Editing a minibinder against a putative pre-16S rRNA nuclease

A tryptophan sits in a loop at one end of this site on a putative pre-16S rRNA nuclease from the Terrabacteria group. The site continues across a short strand and helical surfaces to a stretch rich in arginine. The binder has 74 residues and meets it with two helices. All structures and binding outcomes here come from computational prediction, not from measurement.

Target sequence: MSRLLGLDIGEKRIGIAISDAMGWIATPHSVYLRVGYGPDVRHIQQLMQQLGADSVVVGLPRNMDGSLGPSAMKAQAFADKLTEAGIPVTFWDERLSTVSAQRSLIEGGMRRQQRRDTVDKVAAAVILQAYLDAHTNQ

Starting binder: DDEKEELEEEIEKVIEAFYMMQRQNLIDLKDYLFSKGASPSFTRKIIRAVSPIFREQYEKLLEALKKIKKEASQ

This is the structural model for those sequences.
Amino acid sequence: MSRLLGLDIGEKRIGIAISDAMGWIATPHSVYLRVGYGPDVRHIQQLMQQLGADSVVVGLPRNMDGSLGPSAMKAQAFADKLTEAGIPVTFWDERLSTVSAQRSLIEGGMRRQQRRDTVDKVAAAVILQAYLDAHTNQ
Amino acid sequence: DDEKEELEEEIEKVIEAFYMMQRQNLIDLKDYLFSKGASPSFTRKIIRAVSPIFREQYEKLLEALKKIKKEASQ
């Protein structure tokens, strides 16, 4: 059994969650401030090594009609860089009402966005937990 | 304004505290069952049964916080 990393990928921040060793329970871990694809991917690689994770679940914020908006396309672009670096990536559909409700509850400017770091990592854990709940043999 | 920002900060604290408490409760339940000799197969079934109940409970918290925020803005 190995751990899974859950990512909520935004333009400026990546919310990060980690599973337990059994792959059953997701816990919020951290928020990473993005610098650029190279340093960002290296951070994820280093974190996976430190935590003993061997794969990543990425939330994909699709529009309710199923189409990819700008945020989803940017999340996919980052996930492609992870795949190019040899990291196994699985997407998970974020049309879940829980993540949307959580995000809509908090508004704010740049400073409030930084203080919402805790909410971003909770969103990543919600995404990862939904993935884990849906999968029977992990 | 500062009052709205303070409320949102308090709401963030509640969200984090509640969700982390749920995560720790799941971990503690798993560890407890293993300590009593439960098989991994049975323990996983229990965790998977409890997890969606906790998700529903979390969703109800979010609804309650939304009402609190709305009432504070009136």

Every edit is to the binder, and each trial builds on the running best, initially the starting design.

Trial 1. The edits are p.Ile27Pro in helix 1 and p.Ile47Phe in helix 2. Both isoleucines rest against target Ile25, and Ile47 also meets target Trp24. The predicted call on binding is unfavorable, and the pair is dropped. Phe47 keeps both partners, but Pro27 has no lasting contact, and binder Lys30 loses its salt bridge to target Asp20. Proline may distort the helix, though the larger phenylalanine could share the blame.

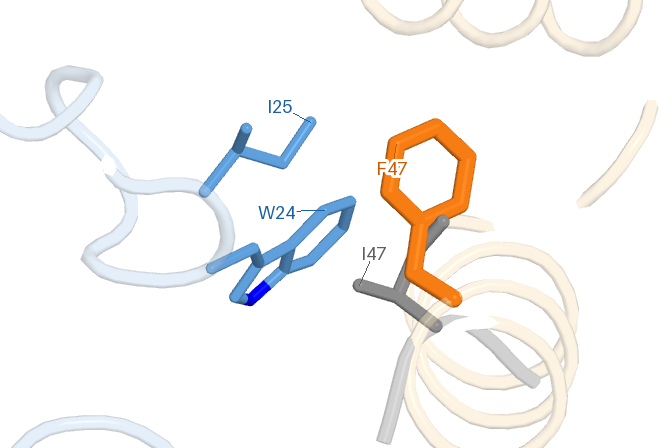
The p.Ile47Phe edit beside target Trp24 and Ile25, with the old side chain gray, the new one orange and target residues blue. Only one of the repeated predictions is pictured each time, with dashes for its possible hydrogen bonds; only those that persist from model to model count as bonds in the text.

Trial 2. The edit p.Glu5Asp shortens a helix 1 acid that lies against target Arg112 and forms a salt bridge with it. Predicted association is on par with the running best, which stays unchanged. Asp5 pairs with target Arg111 instead. With adjacent arginines available, either length of acid can apparently find a partner.

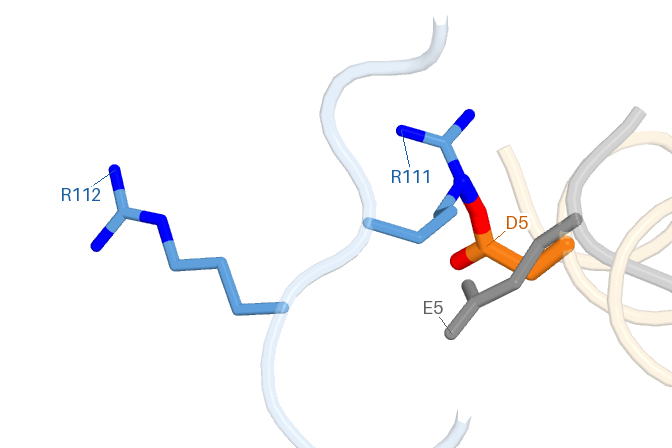
The p.Glu5Asp edit with target Arg111 and Arg112.

Trial 3. The edits p.Glu5Ser and p.Glu12Asn remove acids from helix 1. Glu5 pairs with target Arg112, while Glu12 pairs with target Arg116 and leans on Ile106 and Val119. Relative to the running best, the edits weaken the modelled association and are discarded. Ser5 only grazes the arginines, and Asn12 retains just Val119. Losing negative charge opposite a basic patch is a plausible cause, though neither edit is tested alone.

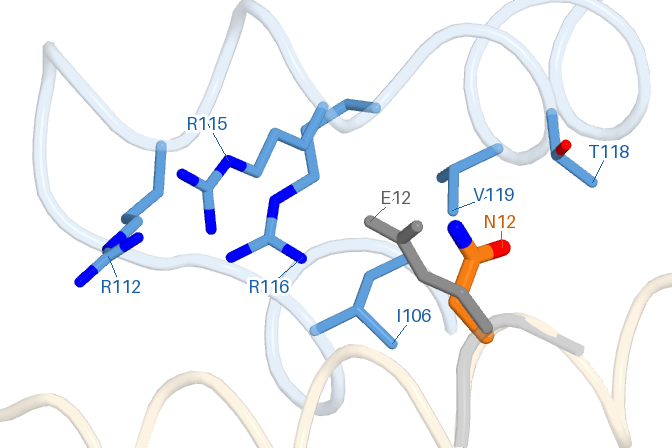
The p.Glu12Asn edit with target Ile106, Arg116 and Val119.

Trial 4. The edit p.Leu62Phe replaces a helix 2 leucine nestled against target Ala101, Gln102 and Leu105. It makes for a much worse binder in the prediction and is not kept. Phe62 holds Gln102 and Leu105 but loses Ala101, and nearby binder Tyr58 slips off target Thr98. The rigid ring probably fits this helical surface less closely than the branched leucine does.

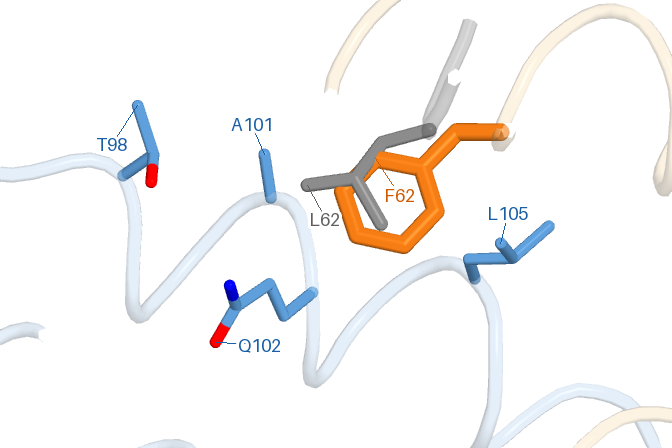
The p.Leu62Phe edit with target Thr98, Ala101, Gln102 and Leu105.

Trial 5. The edits are p.Glu12Ser and p.Tyr58Gln. Glu12 touches target Ile106, Val119 and Arg116, while Tyr58, in helix 2, covers target Thr98 and hydrogen-bonds to Gln102. The pair seems to diminish predicted affinity sharply and is set aside. Both smaller side chains merely brush the target. Each helix gives up nonpolar packing and a polar bond, so either edit could account for the loss.

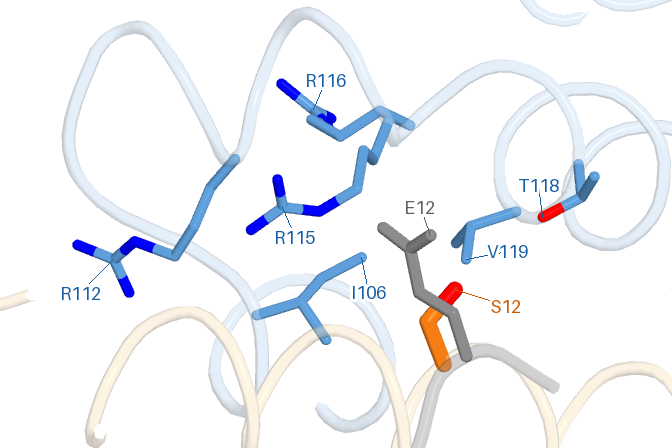
The p.Glu12Ser edit with target Ile106, Arg116 and Val119.

Trial 6. Here p.Glu9Ser accompanies p.Leu62Phe. Glu9, in helix 1, lies along target Arg115, and Leu62 sits against target Ala101, Gln102 and Leu105. The computed call is strongly unfavorable, so neither is retained. Ser9 has no consistent partner, and Phe62 reaches target Ile106 but again misses Ala101. Phenylalanine alone causes a large drop in trial 4, so little can be inferred about the serine.

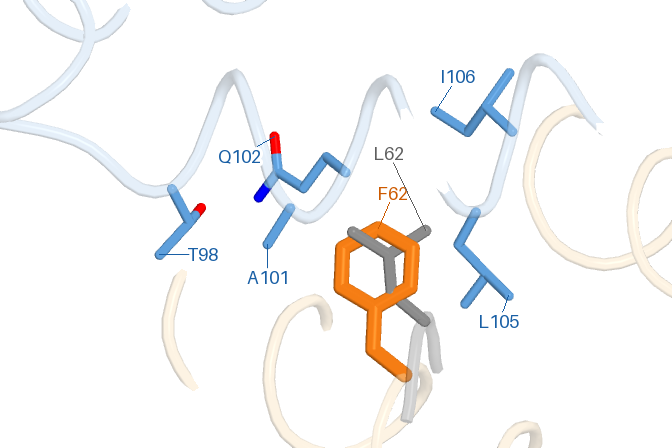
The p.Leu62Phe edit with target Ala101, Gln102, Leu105 and Ile106.

Trial 7. The edit p.Arg23Gln changes a helix 1 residue that rests on target Thr27 and hydrogen-bonds to Gln129. Predicted association is favored over the running best, and Gln23 is carried forward. It keeps the Gln129 bond and adds one to the backbone of target Ala26. Farther along the helix, binder Ile15 meets target Val122, and binder Glu8 gains target Ile106 and the Gly108 backbone. The shorter, neutral amide may let helix 1 settle more closely.

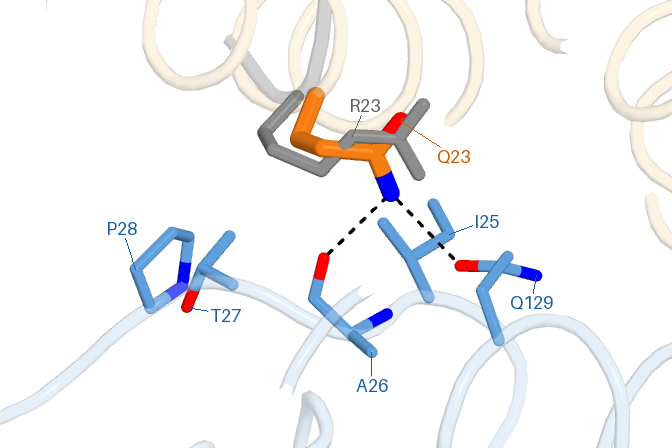
The p.Arg23Gln edit with target Ala26, Thr27 and Gln129.

Trial 8. The edits p.Met20Arg and p.Gln23Met both face the target's strand. Met20 touches target Pro28, and Gln23 bonds to target Ala26 and Gln129. Relative to the running best, the pair leaves modelled association essentially unaltered and is not adopted. Met23 trades its hydrogen bonds for contact with target Thr27, while Arg20 stays on Pro28 and bonds to its backbone. Gains and losses may cancel, and glutamine's bonds appear dispensable in this combination.

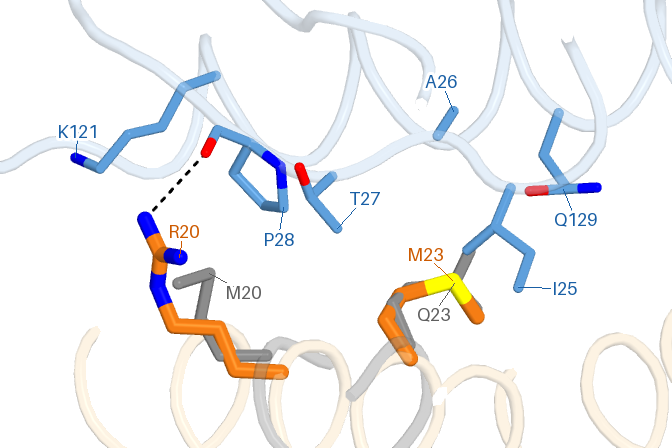
The p.Gln23Met and p.Met20Arg edits with target Ala26, Thr27, Pro28 and Gln129.

Trial 9. The edits p.Ile47Asp and p.Arg48Glu put adjacent acids in helix 2. Ile47 contacts target Trp24 and Ile25, while Arg48 touches target Asp133 and bonds to Thr136 and the Leu132 backbone. The pair makes for a far worse predicted binder and is dropped. The variant cannot be placed reliably on the target, so its contacts are unknown. Burying a carboxylate against nonpolar side chains is probably costly, and Glu48 could also repel Asp133.

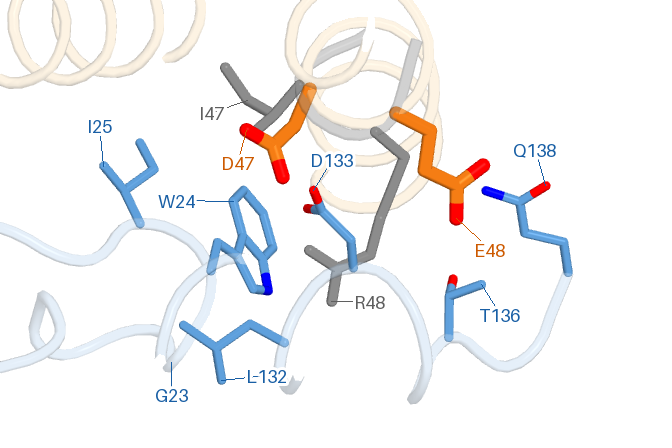
The p.Arg48Glu and p.Ile47Asp edits, laid onto the earlier design's pose, with target Trp24, Ile25, Asp133 and Thr136.

Trial 10. The edit p.Tyr19Trp enlarges a helix 1 ring set among target Pro28, Val122, Ala125 and Val126. It seems to diminish computed affinity greatly, and tyrosine stays. Trp19 keeps these partners and adds target Gln129, while binder Glu8 loses its bond to the target Gly108 backbone. The contacts do not explain so large a drop, though the indole may be too bulky for this hollow.

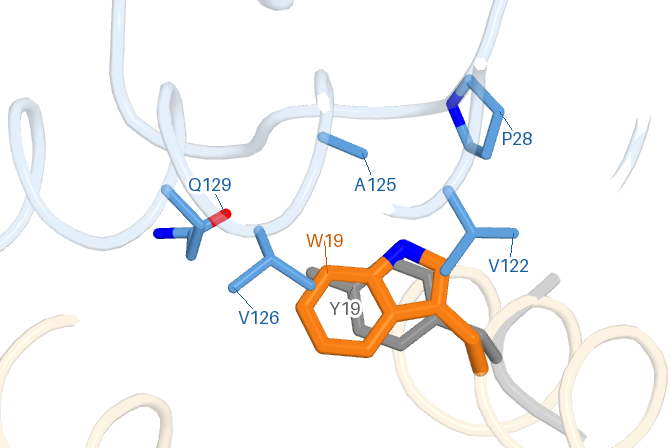
The p.Tyr19Trp edit with target Pro28, Val122, Ala125, Val126 and Gln129.

Trial 11. The edit p.Glu8Met replaces a helix 1 acid that touches target Ile106 and bonds to the backbone of Glu107 and Gly108, close to the like charge of Glu107. The predicted call is unfavorable, and the edit is discarded. Met8 finds no steady partner, the binder sits differently, and binder Ile11 leaves target Ile106. The carboxylate's backbone bonds probably anchor this end of the helix, outweighing any repulsion.

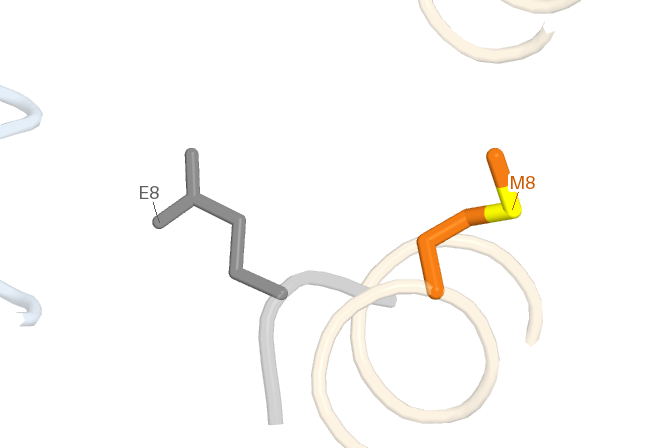
The p.Glu8Met edit, with the old binder laid onto the new pose and no target residue near enough to draw.

Trial 12. The edits are p.Glu8Tyr and p.Tyr19Asn. Glu8 grips the target loop at Ile106 to Gly108, and Tyr19 lies among target Pro28, Val122, Ala125 and Val126. Modelled association is strongly disfavored relative to the running best, which stands. Tyr8 touches only target Gly109, Asn19 keeps only Val122, and binder Glu16 loses its salt bridge to target Lys121. Helix 1 likely suffers from losing both its loop anchor and its central packing, in unknown proportion.

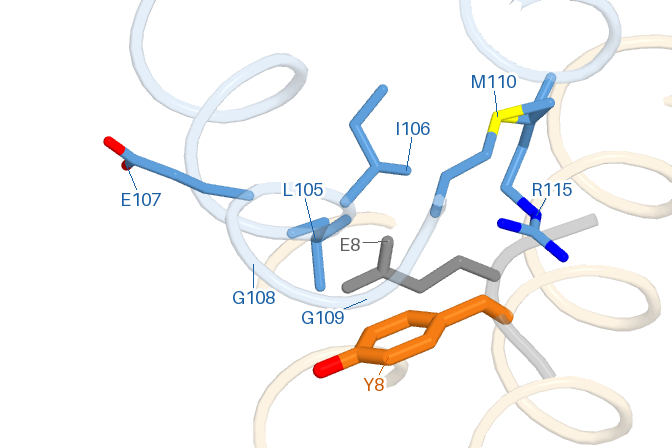
The p.Glu8Tyr edit with the target loop from Ile106 to Met110.

Trial 13. The edits p.Arg55Ile and p.Lys69Val replace long, basic side chains in helix 2. Arg55 forms a salt bridge with target Asp133, and Lys69 bonds to the backbone of target Leu105. Relative to the running best, they greatly weaken predicted association and are not kept. Ile55 only skims target Thr98, and Val69 scarcely reaches Leu105. Neither can supply the polar bond it replaces, which probably matters at one or both positions.

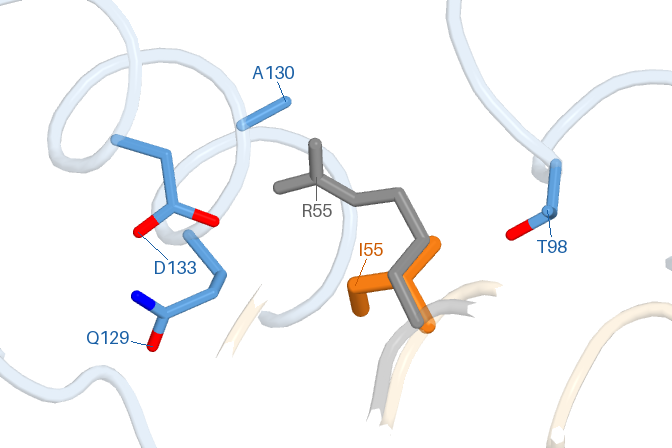
The p.Arg55Ile edit with target Thr98, Ala130 and Asp133.

Trial 14. The edit p.Ile47Val trims one carbon from the side chain facing target Trp24 and Ile25. It makes for an essentially unchanged binder in the prediction, so isoleucine remains. Val47 keeps both contacts. A slightly smaller branched, nonpolar residue apparently covers this patch adequately.

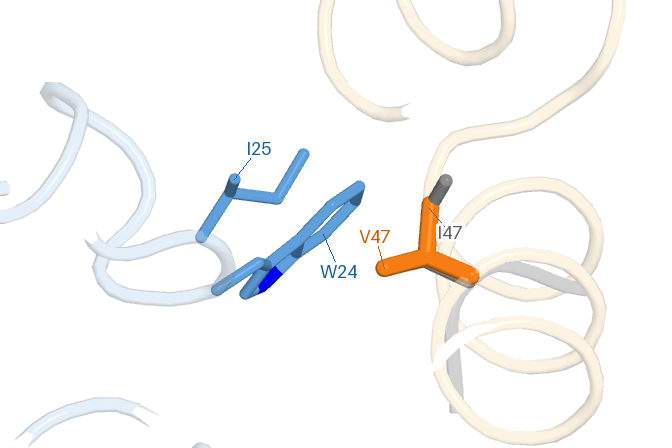
The p.Ile47Val edit with target Trp24 and Ile25.

Trial 15. The edits p.Glu5Leu and p.Phe34Tyr lie at opposite ends of helix 1. In the running best, Glu5 pairs with target Arg111, and Phe34 rests against target Trp24. Together they seem to diminish predicted affinity and are dropped. Tyr34 keeps Trp24 and adds target Met22, whereas Leu5 hardly meets target Arg112, and binder Glu8 loses part of its hold on the loop. The missing acid is the likelier cause, although the tyrosine is not tested separately.

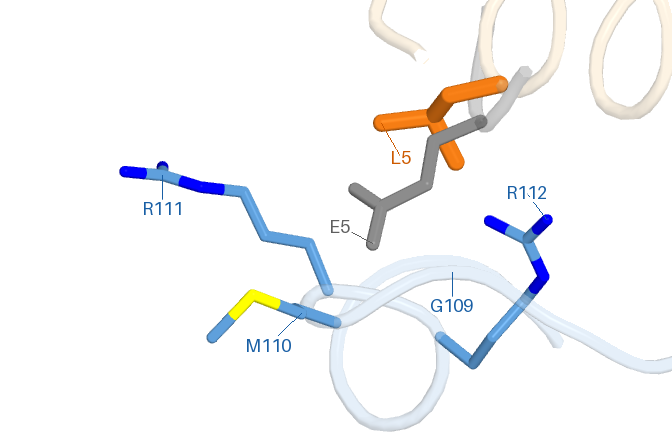
The p.Glu5Leu edit with target Arg111 and Arg112.

Trial 16. The edits are p.Glu12Leu and p.Lys30Trp, both in helix 1. Glu12 touches target Ile106 and Val119 and now pairs with Arg112 and Arg115, near the like-charged Asp117. Lys30 pairs with target Asp20 and lies across Trp24 and Ile25. The computed call is unfavorable, and neither edit is retained. Leu12 and Trp30 preserve the nonpolar contacts, and Trp30 adds target Met22, but the salt bridges vanish. Extra hydrophobic surface apparently does not repay the lost charge pairing.

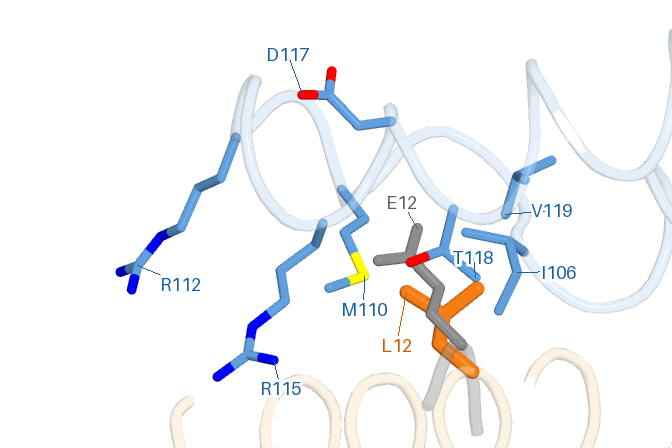
The p.Glu12Leu edit with target Ile106, Arg112, Arg115 and Val119.

Trial 17. The edits are p.Lys30Arg and p.Pro52Lys. Lys30 contacts target Asp20, Trp24 and Ile25, while Pro52, in helix 2, has no regular target contact. Predicted association is favored over the running best, and both edits are carried forward. Arg30 keeps the same partners, Lys52 just brushes target Asp133, and binder Arg44 and Arg48 gain bonds to the backbone of target Leu132 and Asp133, respectively. Removing proline may regularize helix 2, or the broad guanidinium may suit Asp20 and Trp24; the two effects cannot be separated.

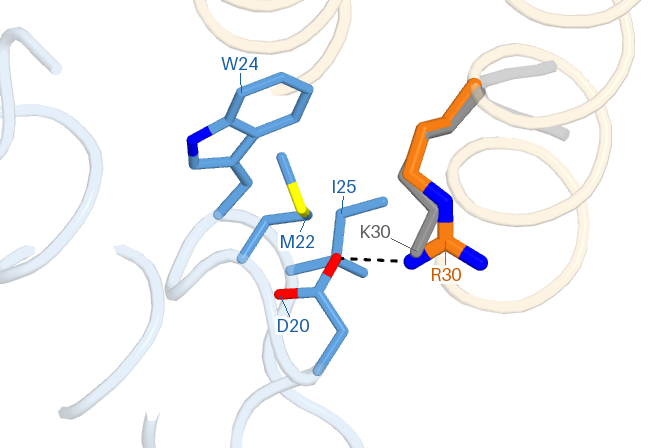
The p.Lys30Arg edit with target Asp20, Met22, Trp24 and Ile25.

Trial 18. The edit p.Arg48Thr shortens a helix 2 residue that lies against target Asp133 and bonds to its backbone. Modelled association is not appreciably altered relative to the running best, so arginine stays. Thr48 still touches Asp133 and hydrogen-bonds to target Thr136. One polar contact seems able to substitute for another here, without need for a positive charge.

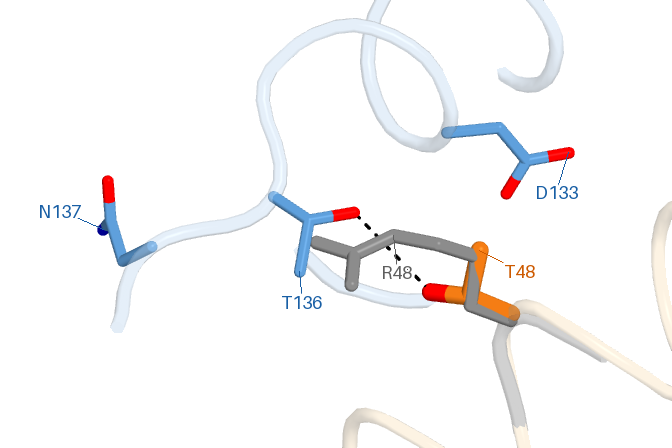
The p.Arg48Thr edit with target Asp133, Thr136 and Asn137.

Trial 19. The edits are p.Gln23Lys and p.Arg30Asp. Gln23 bonds to target Ala26 and Gln129, and Arg30 pairs with target Asp20 while covering Trp24 and Ile25. They make for a much worse predicted binder and are discarded. Lys23 keeps both bonds, but Asp30 loses its packing and faces the like charge of Asp20. Binder Phe34 and Ile47 also come away from Trp24. Charge reversal at position 30 is the likelier cause, though lysine may contribute.

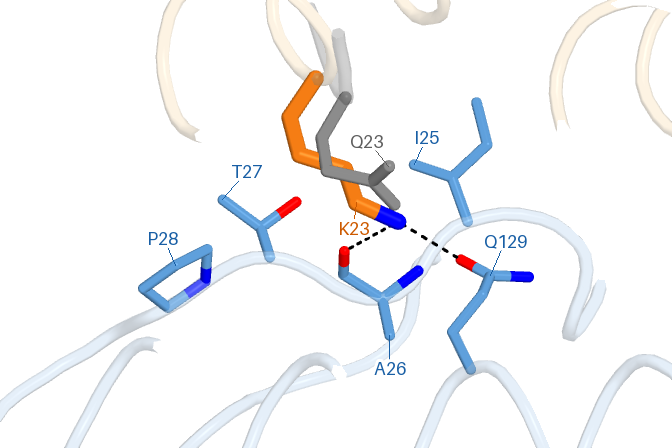
The p.Gln23Lys edit with target Ala26, Thr27 and Gln129.

The overall best is the design from trial 17, carrying p.Arg23Gln, p.Lys30Arg and p.Pro52Lys. It is predicted to bind far better than the starting design, with a confidently modelled interface.

Final binder: DDEKEELEEEIEKVIEAFYMMQQQNLIDLRDYLFSKGASPSFTRKIIRAVSKIFREQYEKLLEALKKIKKEASQ

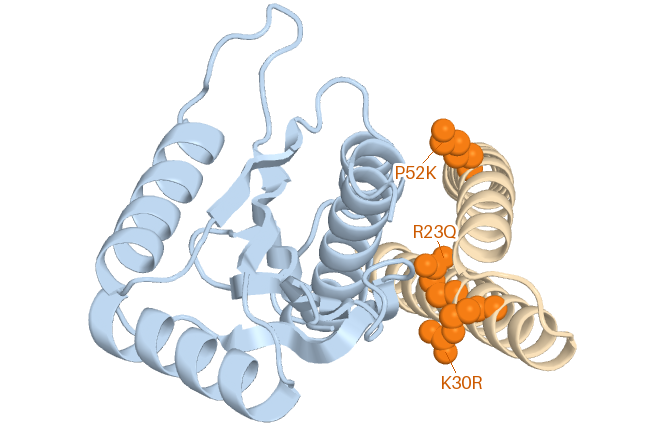
The whole final complex, with the target pale blue, the binder pale orange and side chains that differ from the start as orange spheres.

The predictions favor closely sized nonpolar contacts flanked by complementary charges. Binder Tyr19 suits the hollow around target Pro28 and Val122, and binder Leu62 suits target Ala101 and Leu105; a larger ring at either position is heavily penalized. Target Trp24 and Ile25 are well served by isoleucine or valine at binder position 47, alongside binder Ile27 and Phe34. Glutamine is preferred to arginine at binder position 23, facing target Ala26 and Gln129.

Early in helix 1, the predictions favor binder Glu8 for bonding to the target's loop backbone. Evidence mostly from paired edits also supports acids at binder positions 5 and 12 opposite the target's arginines, a long basic residue at 30 opposite target Asp20, and keeping binder Arg55, Tyr58 and Lys69. The best design also replaces binder Pro52 with lysine, while position 48 tolerates threonine. The changes to avoid are those that crowd the nonpolar contacts, exchange salt bridges for hydrophobic side chains, or bring acids against target Asp20, Trp24 and Ile25.